# A minibinder against UPF0246 protein YaaA

Target, bacterial YaaA: MIVLISPAKTLDYSPTNITTETQPEFKKEIGELVAIMKKKSSKAIQELMGVSENLAELNVARYHQFSDVFDGDNSKQALLAFKGDVYTHIDVASFSEEDFSFAQGHLRILSGLYGLLRPLDRIQPYRLEMGIKLKIKSQRSLWILGLKNHQCNK

Starting binder: MKIIEIPDEPIDEEHLEKVVDVIENLDKLEDLEGVEEFVSESNSVLTIDFEPNAAKISVRKLN

Backbone model:
């Protein structure tokens, strides 16, 4: 059994001692979405996402800084990066290596940009809510493909 | 937080559309409650047990 959970809107990129990592599965499709978002003005992002001017400007900078290389300087494991009241109930600070290994096999995080994330998949700062439609084919299919791959490997 | 439990048993292609609909409508889980069942042509039964902010999905075969 796997459990899908919703993402948080708030991210925390403070340093972590956790070194175990994986890479997101759909980097090509993620890059296509980022390329679309990079072309949008601050005002277009503000209107598209219903966010304040300050958040829109932050997200313009995030997309422009986005790299196709995910490393320790520009990214953090998804379960550690997602913050907010929802994620504070997951006591990740108490996780052993075995707890992370179990979560990596059984927990998946839905994301409007990344599709379907494992807990240890590195993510870069972003905001793209799952309900936002960018009229590209790959956006809808990312997490469907991830789910089908899990089912087929049984 | 919204939570969806996916079973280990294979999900028929017919049933996958129901699962996709749940995931695409995560925000509506707050308003949903109760159990829905769907029978495929191969006599596989998909059950979706809705609770506030959660959907528990299971599959069984009819004999």
């Amino acid at each position: 059994m796997i459990v899908l959970i919703s993402p948080a809107k708030t991210l925390d990129y403070s340093p972590t001692n956790i070194t175990t990592e994986t890479q997101p599965e759909f980097k090509k499709e993620i890059g296509e979405l980022v390329a679309i978002m990079k072309k949008k003005s601050s005002k277009a992002i503000q209107e598209l996402m219903g966010v304040s001017e300050n958040l829109a400007e932050l997200n313009v900078a995030r997309y422009h800084q986005f790299s196709d290389v995910f490393d320790g300087d520009n990214s953090k494991q998804a379960l550690l990066a997602f913050k907010g009241d929802v994620y504070t109930h997951i006591d990740v600070a108490s996780f052993s290596e075995e707890d992370f290994s179990f979560a990596q096999g059984h927990l998946r995080i839905l994301s409007g940009l990344y599709g379907l994330l494992r807990p240890l998949d590195r993510i870069q700062p972003y905001r793209l809510e799952m309900g936002i439609k960018l009229k590209i084919k790959s956006q809808r299919s990312l997490w469907i493909l991830g789910l089908k791959n899990h089912q087929c490997n049984k | 937080m919204k939570i969806i439990e996916i079973p280990d048993e294979p999900i028929d292609e017919e049933h996958l559309e129901k699962v996709v609909d749940v995931i695409e409508n995560l925000d509506k889980l707050e308003d949903l409650e109760g159990v829905e069942e769907f029978v495929s042509e191969s006599n596989s039964v998909l059950t979706i047990d809705f609770e506030p902010n959660a959907a528990k999905i299971s599959v069984r075969k009819l004999n």

All structures and binding outcomes here are computed predictions, not measurements.

## The binder's loop and helix

Round 1. A quick check on P7A+E13N: predicted gain, loss, or wash?

Result: A large loss against the baseline, the best design so far, which remains the starting binder. Binder P7 hydrogen-bonds through its backbone to target Q151, and E13 forms a salt bridge with target K148. The variant cannot be placed reliably; a looser loop, the lost charge, or both may be responsible.

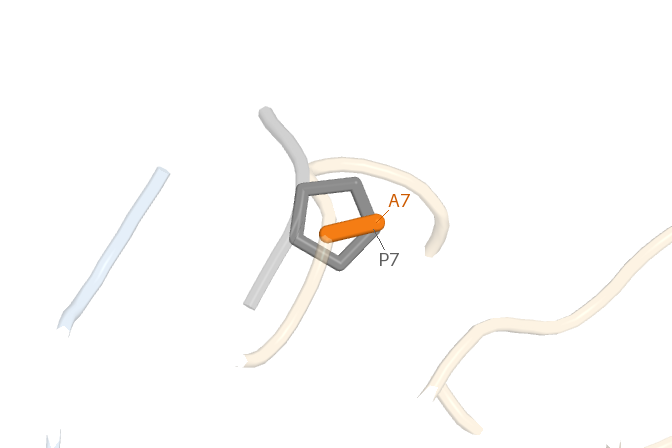
P7A, with no target residue near enough to draw; close-ups show old side chains in gray, new ones in orange and target residues in blue. The close-ups each come from a single predicted structure, whose polar contacts are dashed; the discussion ignores those that don't recur across predictions.

Round 2. Is P10Y+V19E expected to improve or spoil binding?

Result: To spoil it badly, so the baseline stays. Binder P10, in the loop, only grazes target Q151, as helix residue V19 does target L147. No dependable complex emerges. Placing a charge beside a leucine may be costly, though the tyrosine could also contribute.

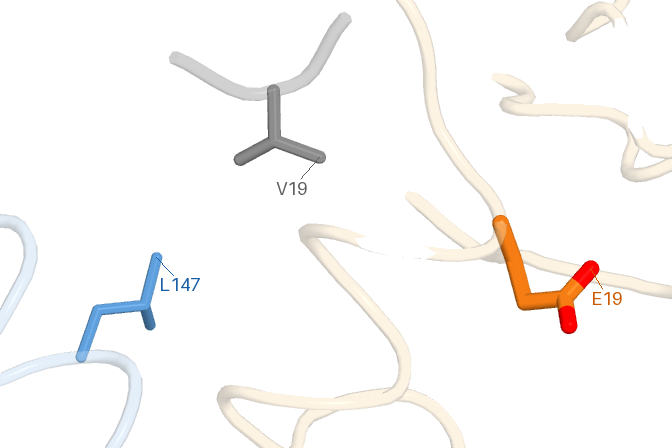
V19E beside target L147, overlaid on the baseline pose.

Round 3. Does I11Q+L26G hold the target more tightly?

Result: Seemingly not; its predicted grip loosens greatly, and it is dropped. Binder I11 rests against target Q151 and hydrogen-bonds to it through the backbone, while L26 brushes target S6, L110 and M130. The variant's position is uncertain, but both mutations remove nonpolar surface, and glycine tends to weaken helices.

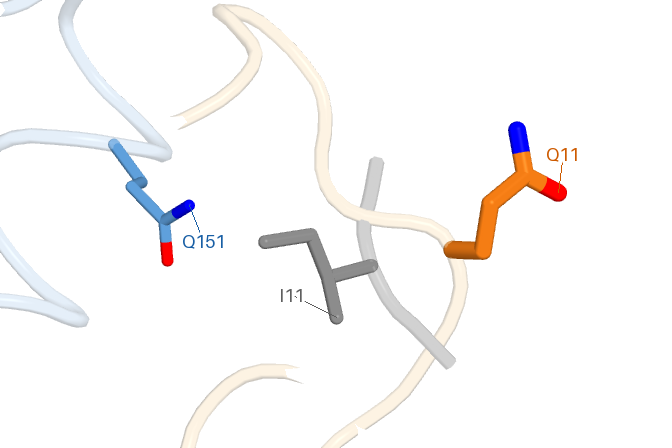
I11Q beside target Q151.

## The first strand and neighbouring contacts

Round 4. Should I prioritize I4F+E9N when choosing binders to make?

Result: No, keep the baseline; predicted binding falls. Binder I4 pairs backbone to backbone with target strand residue L4 and packs against it, while loop residue E9 skims target Q151. Phenylalanine may crowd the paired strands, but there is no reliable structure to confirm this.

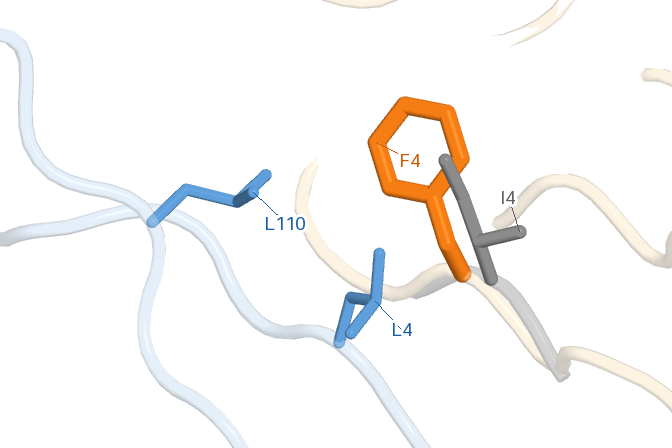
I4F with target L4 and L110.

Round 5. Is D8I+I11S likely to harm binding?

Result: Yes, severe harm is predicted, and neither mutation is kept. Binder D8, in the loop, hydrogen-bonds to the backbone of target M1 and forms a salt bridge with target K154. An isoleucine side chain can do neither, and serine offers target Q151 less packing surface than I11. The variant has no clear placement.

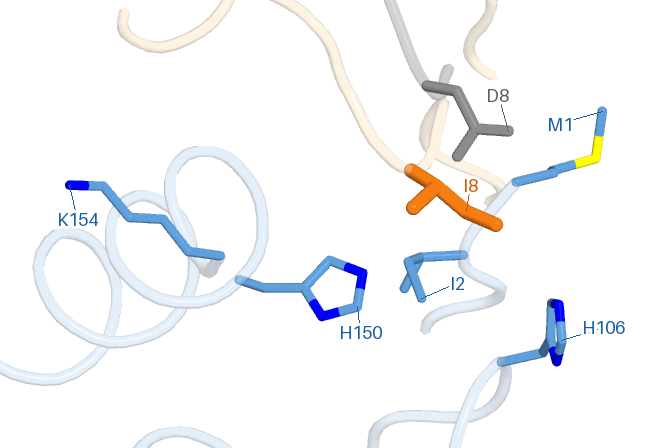
D8I among target M1, I2, H106, H150 and K154.

Round 6. P7A+P10G: predicted gain, loss, or wash?

Result: A large loss, leaving the baseline unchanged. Both binder prolines meet target Q151, P7 by a backbone hydrogen bond and P10 only faintly. No convincing complex forms, perhaps because the rings help hold the loop in shape.

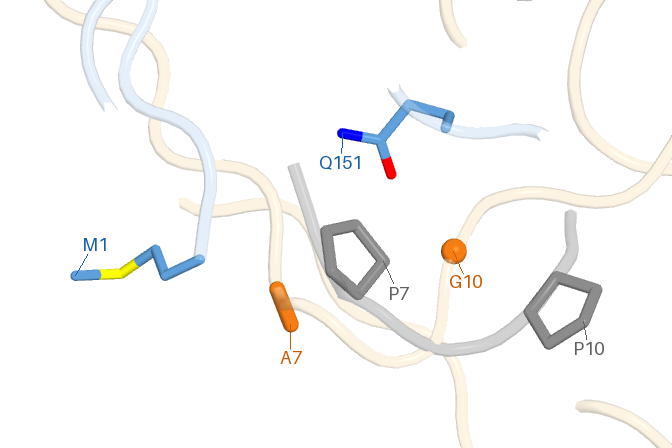
P7A+P10G with target M1 and Q151.

Round 7. Could you tell me whether I4F+V20Y tends to improve or spoil binding?

Result: It is predicted to spoil it, and is set aside. Binder I4 lies against target L4, and helix residue V20 against target W143 and I144. The aromatic replacements may be too bulky, though their placement is uncertain. Both pairs containing I4F lose, but neither isolates it.

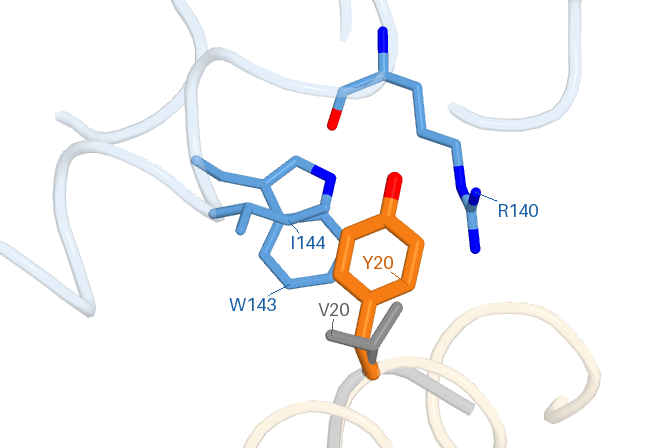
V20Y with target R140, W143 and I144, overlaid on the baseline pose.

## Around target R140, K148 and Q151

Round 8. Does E13T+N53G hold the target more tightly?

Result: Seemingly yes; its predicted grip is far tighter, and it becomes the baseline. Binder T13 hardly reaches target K148, giving up the salt bridge made by E13. Loop position 53 has no steady target contact before or after. Elsewhere, binder E17 gains a salt bridge and a backbone hydrogen bond with target R140, and V19 now packs against target L147. The helix may sit better, but neither mutation can be credited alone.

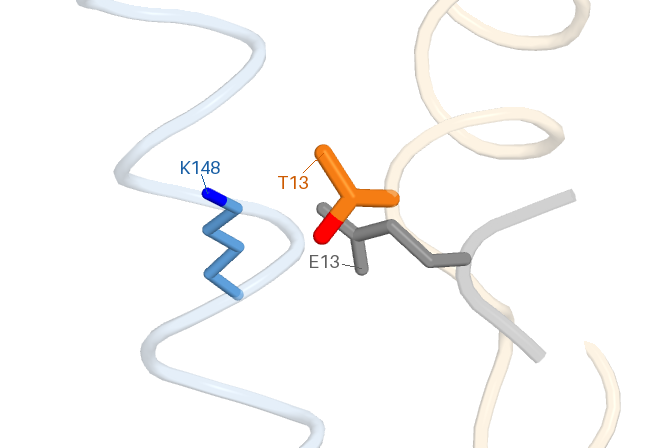
E13T beside target K148.

Round 9. Should I prioritize E9Q+E17V?

Result: No, keep the baseline; predicted binding falls sharply. Binder E9 only grazes target Q151, whereas E17 holds the newly gained bonds to target R140. The variant cannot be positioned confidently, but valine's inability to pair with arginine's charge is a plausible cause.

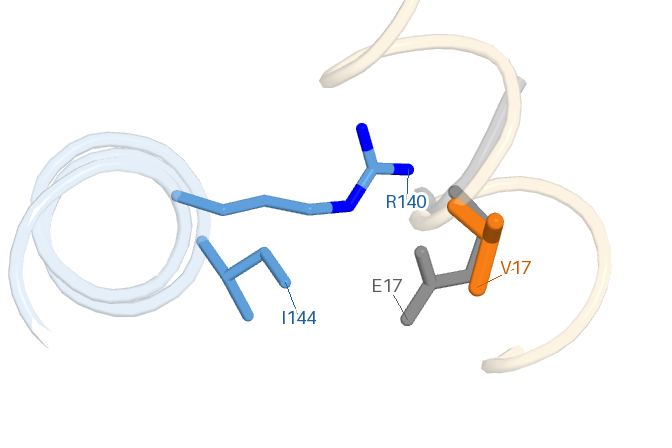
E17V with target R140 and I144, overlaid on the baseline pose.

Round 10. Is E9N+I11L likely to harm binding?

Result: Yes, the predicted harm is large, and the pair is dropped. Binder N9 gains a backbone hydrogen bond to target Q151, while L11 keeps the packing there but loses its own bond. Binder E17 also loses its salt bridge with target R140, V19 its packing against target L147, and L26 its packing against target S6. Modest loop changes may therefore shift the whole helix.

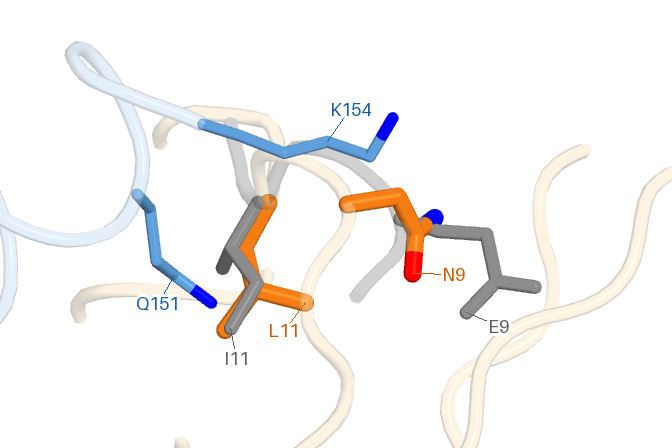
E9N+I11L with target Q151 and K154.

Round 11. A quick check on D8W+I23V: predicted gain, loss, or wash?

Result: A large loss; the baseline stands. Binder D8 hydrogen-bonds to the backbone of target M1, and helix residue I23 nestles against target L110 and W143. No reliable arrangement is found. Tryptophan probably forfeits the bond, while valine may underfill the nonpolar patch.

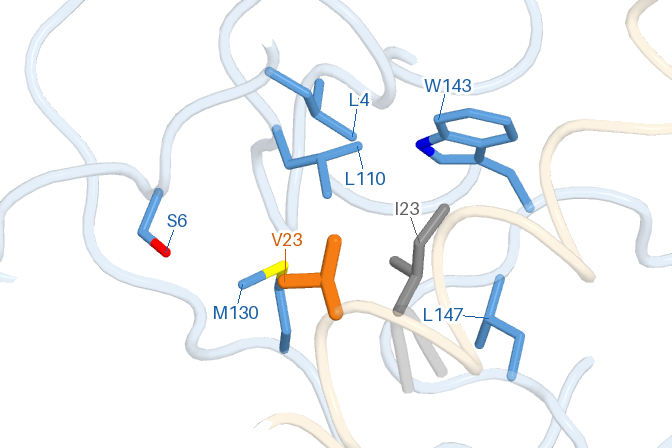
I23V among target L4, S6, L110, M130, W143 and L147.

Round 12. Would you expect T13E+N43G to improve or spoil binding?

Result: It is predicted to improve it, and the baseline now carries N43G+N53G, with E13 restored. Binder E13 regains the salt bridge with target K148, which threonine scarcely reaches, although E17 loses its backbone hydrogen bond to target R140. Position 43, in the binder's third strand, makes no steady target contact either way. The charge pair plausibly helps, but the glycine's share is unknown.

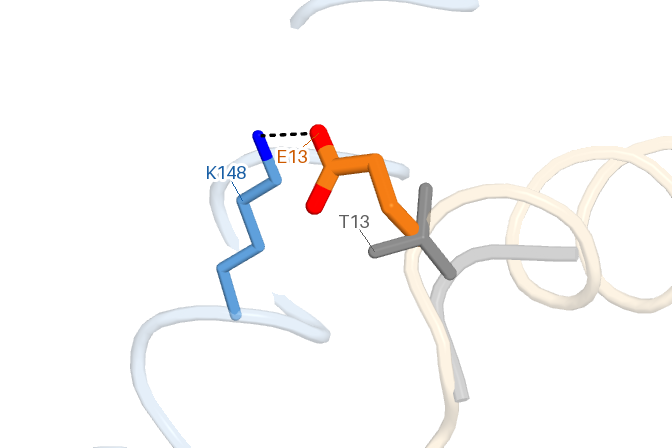
T13E beside target K148.

Round 13. Does P7D+E17D hold the target more tightly?

Result: Seemingly not; its modelled grip loosens, so the baseline stays. Binder position 7 trades a faint contact with target H150 for one with target M1, and D17 keeps the salt bridge with target R140. Binder I6, however, stops packing against target L147, suggesting that the altered loop or the shorter acid disturbs the fit.

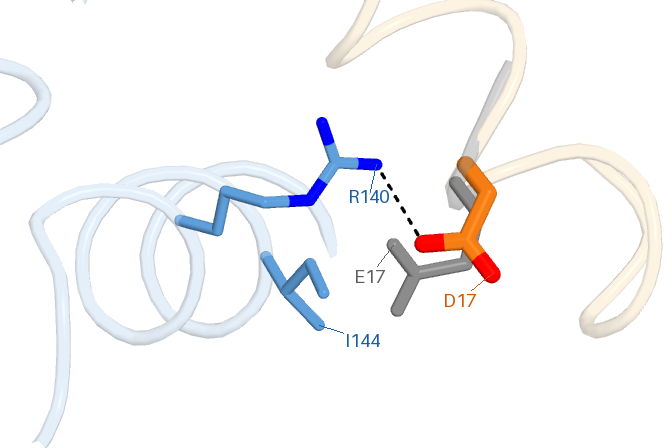
E17D with target R140 and I144.

## The nonpolar face of the helix and strand

Round 14. Does I4L+L16H deserve priority?

Result: No; predicted binding falls steeply, and it is discarded. Binder I4 pairs with target L4, while L16 lies against target L147 and K148. The variant's placement is unresolved, but polar histidine may suit that leucine and the lysine's hydrocarbon stem poorly.

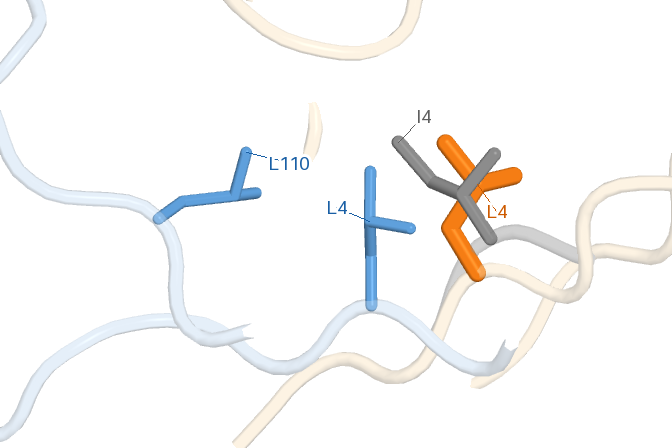
Binder I4L with target L4 and L110.

Round 15. Is L16S+D21P likely to harm binding?

Result: Yes, it is predicted to be very harmful, and the baseline holds. Binder L16 covers target L147 and K148, and D21 forms a salt bridge with target R140. No trustworthy complex appears. Serine removes nonpolar bulk, while proline removes the charge and may kink the helix.

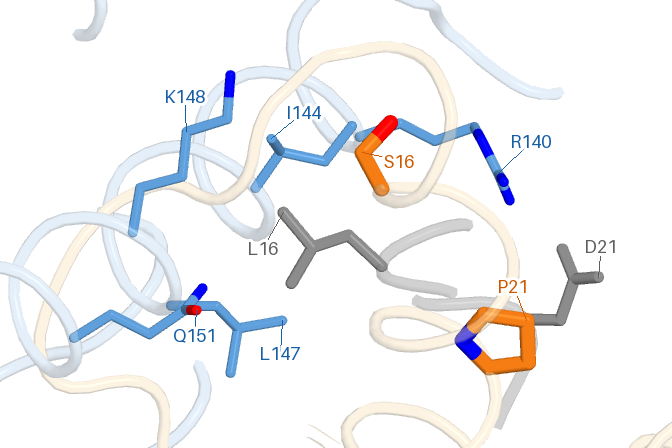
L16S+D21P with target R140, I144, L147, K148 and Q151, overlaid on the baseline pose.

Round 16. I11R+V19P: predicted gain, loss, or wash?

Result: A large loss, so neither mutation carries forward. Binder I11 hydrogen-bonds through its backbone to target Q151, and V19 rests on target L147. The binding arrangement becomes uncertain. Proline could break the helix, and a long, charged arginine could unsettle the loop.

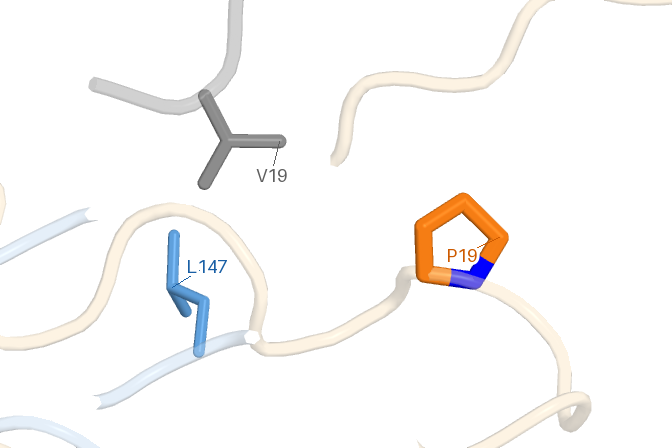
V19P beside target L147, overlaid on the baseline pose.

Round 17. Is I4L+L26V expected to improve or spoil binding?

Result: To spoil it, leaving the baseline in place. Leucine at binder position 4 keeps both the backbone pairing and the packing with target L4. Binder V26 still meets target L110 and M130 but no longer S6, while D8 gains a backbone hydrogen bond to target K154. Valine's shorter reach may explain the decline, though I4L could contribute.

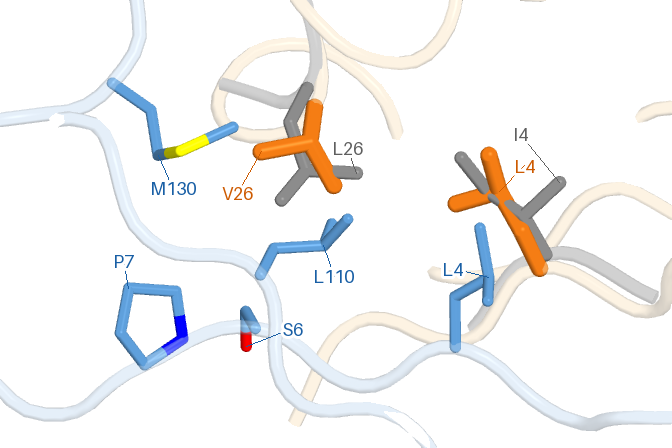
I4L+L26V with target L4, S6, P7, L110 and M130.

Round 18. Does V19N+E24Q hold the target more tightly?

Result: Seemingly not; its predicted grip is far looser, and it is dropped. Binder V19 packs against target L147, and E24 lies along target R140 and W143, forming a salt bridge with the arginine. The variant has no dependable placement. Asparagine brings polarity to a nonpolar contact and glutamine removes a charge; either could matter.

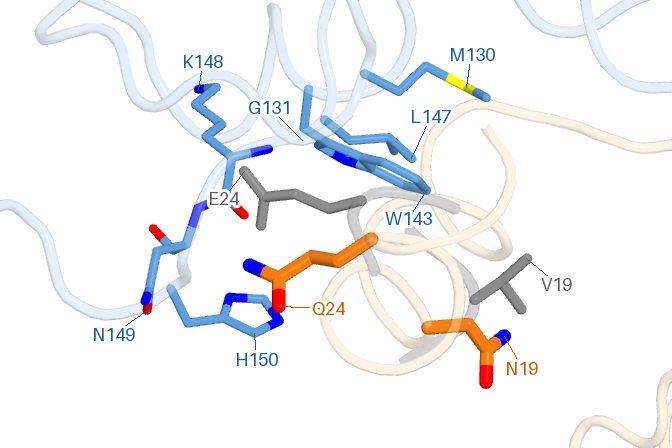
V19N+E24Q with nearby target residues, including M130, W143 and L147.

## The interface as a whole

The best design overall comes from round 12: MKIIEIPDEPIDEEHLEKVVDVIENLDKLEDLEGVEEFVSESGSVLTIDFEPGAAKISVRKLN

It differs from the start only by N43G+N53G, yet is predicted to bind far better. Neither glycine steadily touches the target, so their own contacts do not explain the gain.

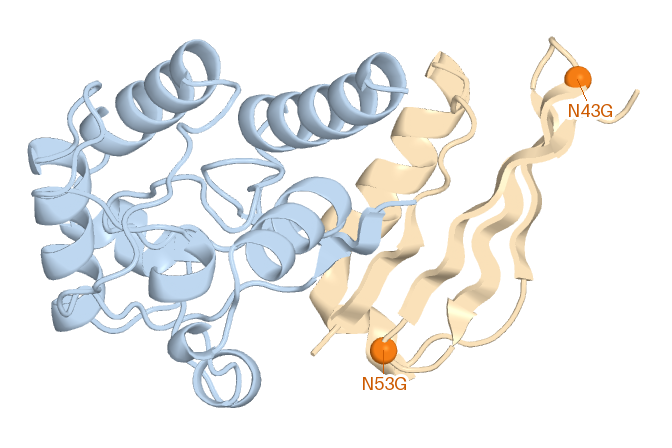
The final complex, with the target pale blue, the binder pale orange and the changed positions, N43G+N53G, as orange spheres.

The predictions favor a binder strand whose K2, I4 and I6 pair by their backbones with target S6, L4 and I2. Beside it, they favor an unbroken helix with aliphatic side chains at binder positions 16, 19, 20, 23 and 26, covering target L4, L110, M130, W143, I144 and L147. Acids border this patch: binder E17, D21 and E24 meet target R140, E13 meets target K148, and D8 meets target K154. The bridge at position 13 appears dispensable, since one improved design lacks it. The binder loop fares best with its prolines, D8 and I11 intact, the last bonding through its backbone to target Q151.

Because mutations come in pairs, lessons about single positions remain inferences. With that caution, the predictions favor keeping isoleucine at binder position 4, and avoiding prolines in the helix, loss of the acids facing target R140, and polar, smaller or aromatic replacements on the nonpolar face.